Designing a minibinder against Pcc1

The target is Pcc1 from Sulfolobaceae, a subunit of the tRNA-modifying KEOPS complex. Its binding site combines a beta strand at the start of the chain with the face of a neighbouring helix.

Target sequence: MNITVEITYDTNYAKEISNSINVDNIDIPKGMNIDISHKENKIIIKISMEITEPRNVLTLRNTVDEILQHISTIEKTLTKLSP

The starting design, a 94-residue minibinder: SKNGAEILKIIPLSPGVDLKIFIAISKNPKMEILGAEKVKDKDKKIMKEIIKFIKSLIVKVFKKAKLDISEKEKKEKIEEFKKLLDDLLDFLIN

Here is the predicted structure of the unmutated complex.
Amino acid sequence: MNITVEITYDTNYAKEISNSINVDNIDIPKGMNIDISHKENKIIIKISMEITEPRNVLTLRNTVDEILQHISTIEKTLTKLSP
Amino acid sequence: SKNGAEILKIIPLSPGVDLKIFIAISKNPKMEILGAEKVKDKDKKIMKEIIKFIKSLIVKVFKKAKLDISEKEKKEKIEEFKKLLDDLLDFLIN
């Protein structure tokens, strides 16, 4: 079973955050593809994975959770530096 | 009105199409689930885990979205979404 998750995240810092995450080199689990980009004020995250057993879903969940947490942390930092 | 959350659109796709989940984290959060056909017996446990994953995503969407609604209204929308996901799971495995 192949699952695709596409997440868009609205932020004024879409370019800065997407570039930061791509530079930080996310460790990509086997069988997973991750594409993080931006357009206007949106971060666009595309994750695809082949799921062959139930534990693969936990791998997908952990990756999504880490990406969303990373975005949130950078956004808070950039918001604090803005007057 | 200004309850701008568009929360769930489940669209079955043709047989042999993979599952696609689209999520927008915005002032108008959206989740769409595309694809899905009745699962074979071997994939039922996988689908149960996928629905648990999607339920966890809904909570995160409402937590991270910058919504101008009460916590009570957020909770009610989350529970409505979870009920729709339970109905989807029942359709897919039965």

On the target, the strand runs from Met1 to Asp10, and the helix presents residues such as Val57, Leu60, Arg61, Val64 and Leu68. The starting binder pairs its second strand with the target strand and lays its first helix against the target helix. Every structure and outcome here is a model prediction, not an experimental measurement. Each trial edits the working design, meaning the best design so far, and is compared with it.

Trial 1 changes binder Ile23 to Ser. This second-strand isoleucine makes backbone hydrogen bonds with target Glu6 and Thr8 and rests against Ile7. In the Ser23 variant, predicted binding is far weaker than in the working design. Serine has no lasting contact, the binder shifts, and binder Ile25 loses its strand pairing too. A small polar side chain probably cannot supply the packing that holds the strands together.

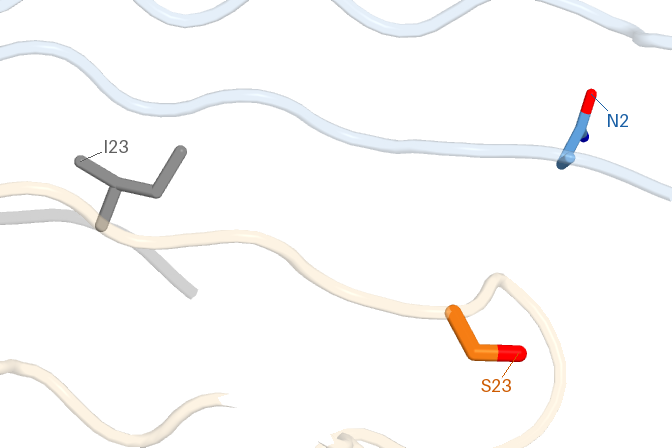
Ile23 to Ser near target Asn2, with the old binder overlaid on the new pose, the old side chain gray, the new one orange and the target blue. Throughout, dashed lines are the polar contacts of just the one model drawn; a bond that most other predictions lack is treated as absent in the text.

Trial 2 changes binder Ser26 to Glu, in a loop where serine touches target Asp10. On a first computed look, the edit seems to hurt binding. Glutamate forms a salt bridge with target Lys42 but also sits against the negative Asp10, and binder Met47 loses target Met1. Repulsion between the like charges may outweigh the new bridge.

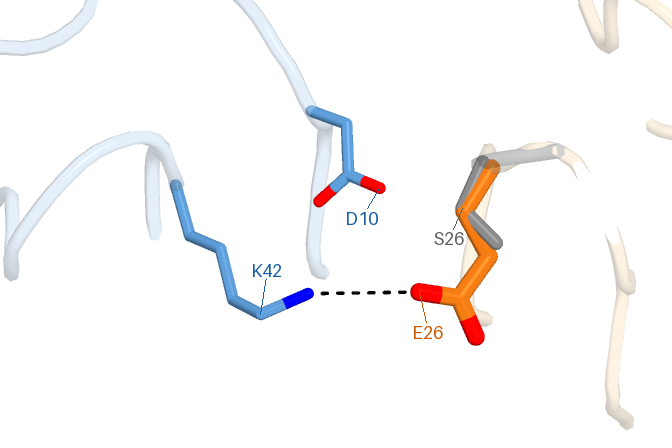
Ser26 to Glu, with target Asp10 and Lys42.

Trial 3 changes binder Ile50 to Phe. From the first helix, the isoleucine contacts target Ile3 and Val57. With Phe50 included, the binder is expected to track the working design closely. The ring keeps Ile3 but not Val57, while binder Ile21 reaches target Val5 and binder Ser56 hydrogen-bonds to target Arg61. Gains and losses seem to cancel, and the edit is not kept.

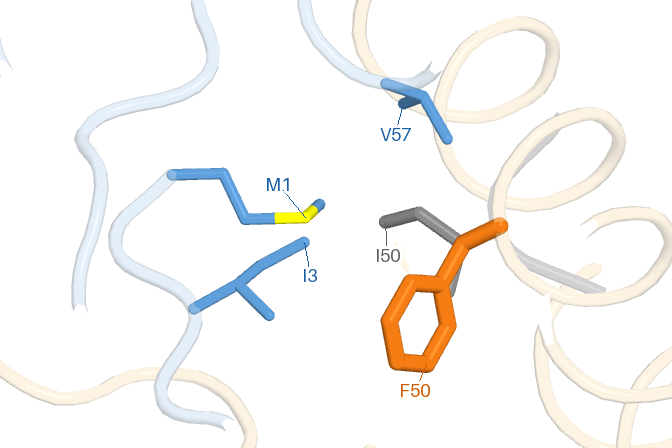
Ile50 to Phe, with target Met1, Ile3 and Val57.

Trial 4 changes binder Lys64 to Met, at a first-helix position that leans on target Leu68. The model predicts improved binding. Methionine keeps Leu68 and adds target Tyr9 and Ile71, bridging strand and helix. A flexible, uncharged side chain probably suits this hydrophobic patch better than a charged one. Met64 enters the working design.

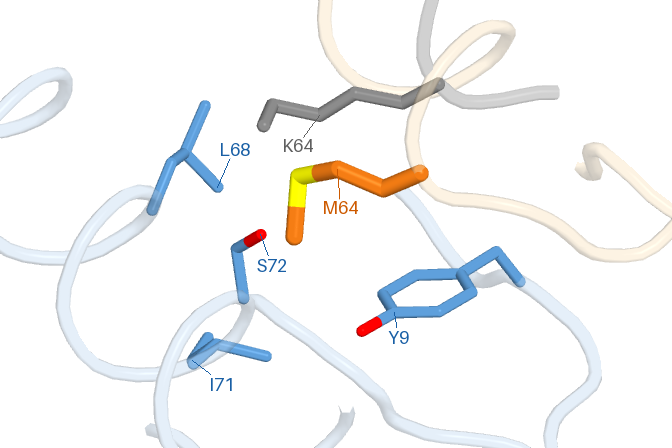
Lys64 to Met, with target Tyr9, Leu68, Ile71 and Ser72.

Trial 5 changes binder Ile23 to Trp, replacing the residue that pairs with target Glu6 and Thr8 and touches Ile7. With this edit, the binder likely ranks below the working design in predicted binding. Tryptophan holds no stable contact with the target. Since both a small polar residue and a large aromatic one lose the pairing, the position appears to depend on fit as well as hydrophobicity.

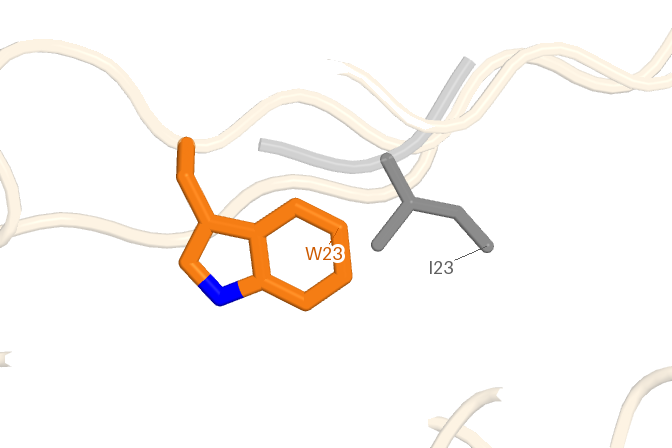
Ile23 to Trp, with the old binder overlaid on the new pose and no target residue close enough to draw.

Trial 6 changes binder Ile23 to Gln and Ile50 to Met. The first lies along target Glu6, Ile7 and Thr8, and the second meets target Ile3 and Val57. In this model, the pair appears to leave the binder far worse at binding. Met50 keeps both partners, but Gln23 disengages and the binder moves. Glutamine is the likelier cause, given the other edits at position 23, although this trial does not isolate it.

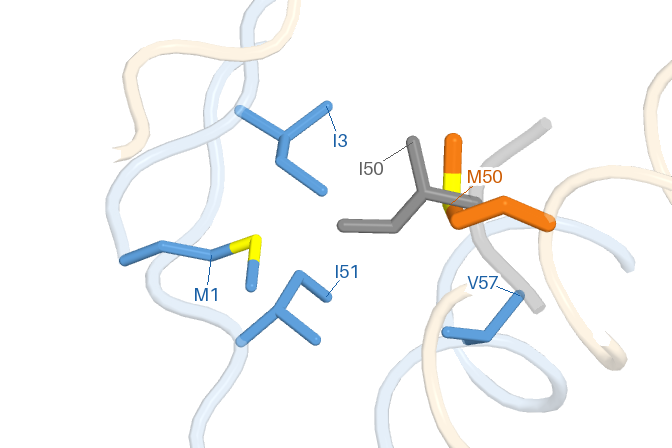
Ile50 to Met, with target Met1, Ile3, Ile51 and Val57.

Trial 7 changes binder Phe22 to Asn and Phe53 to Tyr. Phe22, on the second strand, touches target Glu6, while Phe53, on the first helix, lies against target Leu60, Arg61 and Val64. In this variant, modelled binding is weaker than in the working design. Asn22 only grazes target Glu6 and Thr8, and Tyr53 loses Val64. Contacts with target Ile51 and Leu68 also drop away elsewhere. Either the lost ring or a hydroxyl added in a largely nonpolar spot could be responsible.

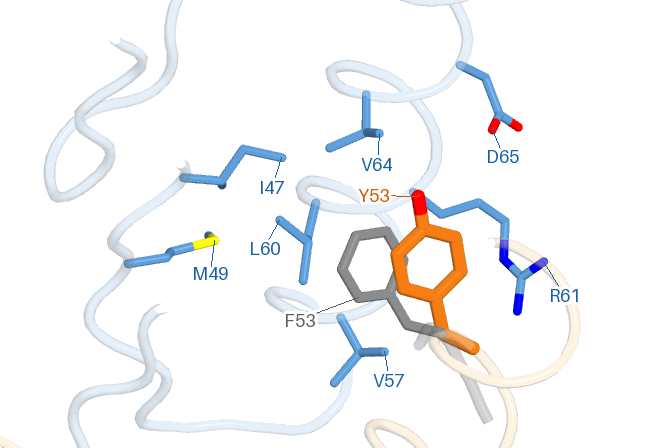
Phe53 to Tyr, with nearby target residues including Leu60, Arg61 and Val64.

Trial 8 changes binder Ile25 to Thr. This second-strand residue touches target Ile7 and makes backbone hydrogen bonds with Thr8 and Asp10. A quick reading of the prediction suggests that the edit hurts binding. Threonine maintains none of these contacts. It is beta-branched like isoleucine, but smaller and more polar, so a strand-friendly shape alone seems insufficient.

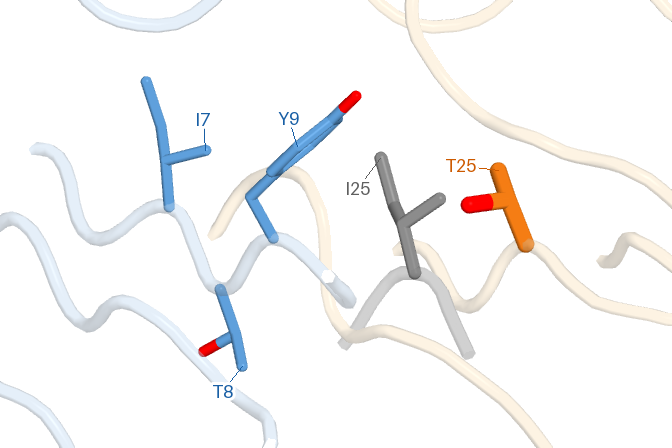
Ile25 to Thr, with target Ile7, Thr8 and Tyr9.

Trial 9 changes binder Ile21 to Arg and Val61 to Phe. Ile21 pairs with the backbone of target Thr4 and Glu6, and Val61, in the first helix, just brushes target Leu68. As long as both edits are included, the binder is predicted to fall far short of the working design. Neither new residue settles on the target, and the binder repositions so that its Ile11 pairs with target Thr4. Charge in the strand or bulk in the helix may be disruptive, but the two cannot be separated.

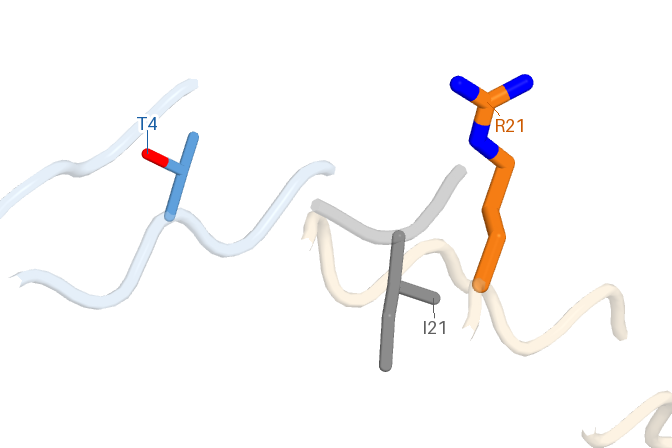
Ile21 to Arg, with target Thr4.

Trial 10 changes binder Asp18 to Asn and Lys45 to Asp. Asp18, on the second strand, has only glancing contact with target Asn2, as does the helical Lys45 with target Pro54. The computed result is improved binding. Asn18 rests against target Met1 and hydrogen-bonds to the backbone of Asn2, whereas Asp45 has no persistent partner. Binder Lys60 loses its packing against target Asp65. The contacts suggest a better-secured strand end, though this trial alone cannot assign credit. Both edits are carried forward.

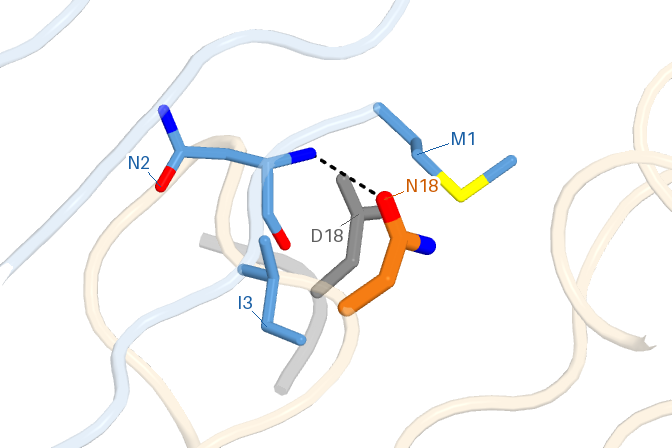
Asp18 to Asn, with target Met1, Asn2 and Ile3.

Trial 11 changes binder Asn18 to Asp, restoring the acid beside target Met1 and Asn2 while retaining Asp45. The prediction places this binder below the working design. Aspartate still hydrogen-bonds to Asn2 but loses Met1 and its own backbone pairing, although binder Leu19 now pairs with Asn2. This reversal isolates a benefit of Asn18, perhaps because a neutral amide, able to donate as well as accept hydrogen bonds, suits the strand end better.

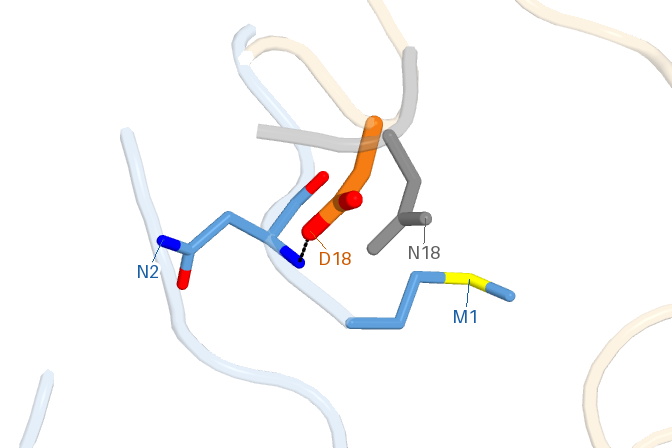
Asn18 to Asp, with target Met1 and Asn2.

Trial 12 changes binder Ile25 to Tyr. In the working design, the isoleucine contacts target Ile7 and Tyr9 and pairs with Thr8 and Asp10. In the Tyr25 variant, the predicted hold on the target is far weaker. Tyrosine finds no lasting contact, and the binder rearranges so that its Gly4, Glu6 and Leu8, in and beside the first strand, pair with the target. The ring is probably too bulky for the original arrangement.

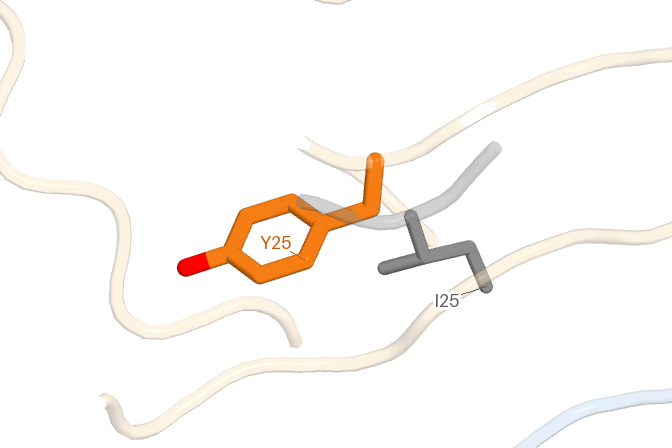
Ile25 to Tyr, with the old binder overlaid on the new pose and no target residue close enough to draw.

Trial 13 changes binder Phe53 to Asp, removing the ring that covers target Leu60, Arg61 and Val64. As computed, the edit seems to hurt binding badly. Aspartate forms a salt bridge with Arg61 but gives up Leu60 and Val64, and contacts elsewhere are both gained and lost. An ion pair appears to be a poor substitute for covering this hydrophobic surface.

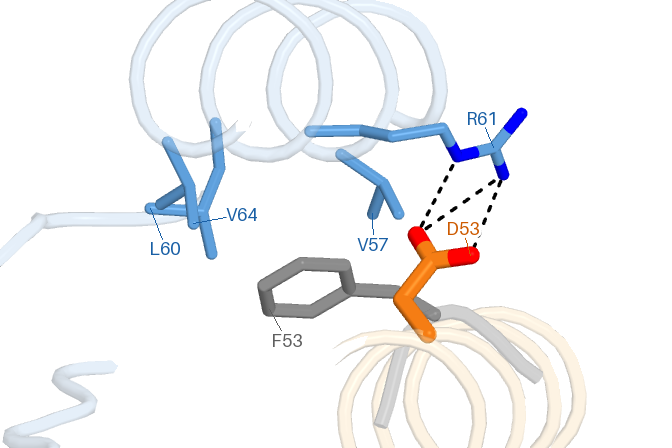
Phe53 to Asp, with target Val57, Leu60, Arg61 and Val64.

Trial 14 changes binder Ile25 to Leu and Asp43 to Glu. Ile25 engages target Ile7 through Asp10, and Asp43, in the first helix, touches target Met1. With both included, the binder is expected to underperform the working design. Glu43 keeps Met1, but Leu25 retains only the backbone bond to Thr8, amid mixed changes elsewhere. Alongside the threonine and tyrosine results, this suggests a need for isoleucine's particular shape, though Glu43 may contribute.

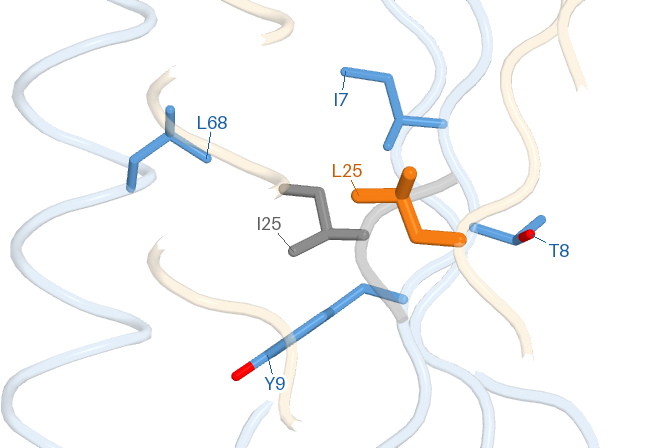
Ile25 to Leu, with target Ile7, Thr8, Tyr9 and Leu68.

Trial 15 changes binder Lys9 to Ile, at a first-strand position with no consistent target contact. The model returns improved binding. Ile9 meets target Val5, and the binder shifts to present its first strand to the target. Binder Gly4 bonds with target Asp10 and binder Ala5 touches target Tyr9, while binder Asn18 and Leu19 lose their contacts. A hydrophobic, beta-branched residue plausibly makes this strand a better partner. Trial 12 shows similar pairing with Lys9 present, so switching strands is not enough by itself. Ile9 joins the working design.

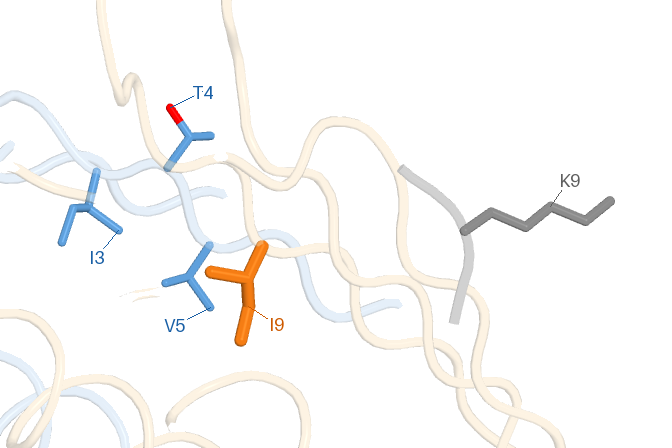
Lys9 to Ile, with target Ile3, Thr4 and Val5 and the old binder overlaid on the new pose.

Trial 16 changes binder Asp45 to Leu, where aspartate now skims target Pro54. With this edit, the binder likely ranks alongside the working design in modelled binding. Leucine also only skims Pro54, so the position seems too peripheral for added hydrophobicity to matter. Asp45 stays.

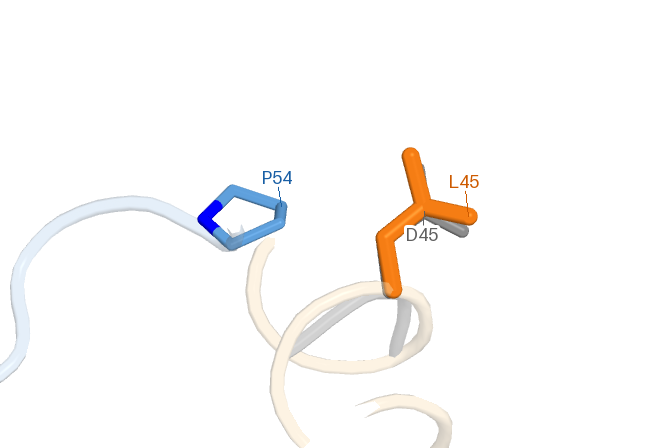
Asp45 to Leu, with target Pro54.

Trial 17 changes binder Leu8 to Ser and Glu49 to Ser. Leu8 pairs with the backbone of target Glu6, and Glu49, in the first helix, touches target Pro54 and Val57. In this model, the edits appear to leave binding no better or worse. The serines preserve these contacts, probably because one works through its backbone and the other needs little side-chain length. Neither is kept.

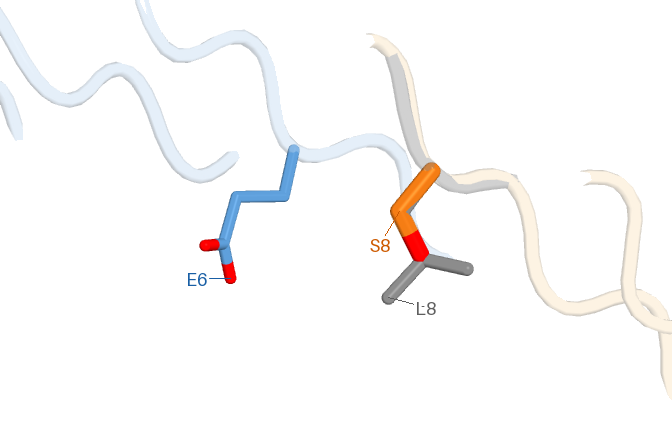
Leu8 to Ser, with target Glu6.

The best design overall is that of trial 15, carrying Lys9 to Ile, Asp18 to Asn, Lys45 to Asp and Lys64 to Met. It is predicted to bind far better than the start, and its interface is modelled with confidence.

Final sequence: SKNGAEILIIIPLSPGVNLKIFIAISKNPKMEILGAEKVKDKDKDIMKEIIKFIKSLIVKVFKMAKLDISEKEKKEKIEEFKKLLDDLLDFLIN

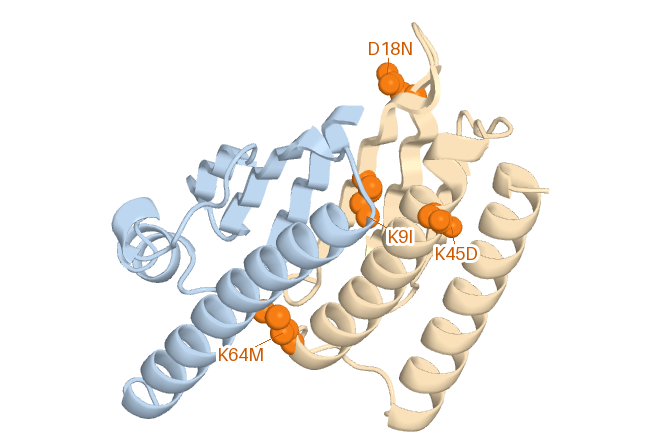
The final complex, with the target pale blue, the binder pale orange and side chains that differ from the start as orange spheres.

The predictions favor a binder that pairs a strand with the backbone of target Thr4, Glu6, Thr8 and Asp10 and covers the side chains between them with nonpolar residues. In the final design, binder Ile11, Ile9 and Ala5 meet target Ile3, Val5 and Tyr9, respectively. When the second strand does the pairing, they favor isoleucine at binder positions 23 and 25 and a neutral amide at 18, though these lie outside the final interface.

On the binder helix, the predictions favor a nonpolar ring at position 53, against target Leu60, Arg61 and Val64, and a flexible hydrophobic side chain at 64, reaching target Tyr9, Leu68 and Ile71. Binder positions 8, 45 and 49 tolerate the substitutions tried, and 50 accepts phenylalanine in the starting pose. The predictions argue against polar or oversized replacements for the packing isoleucines of the paired strand, an acid beside target Asp10, and trading the hydrophobic cover of binder Phe53 for a salt bridge.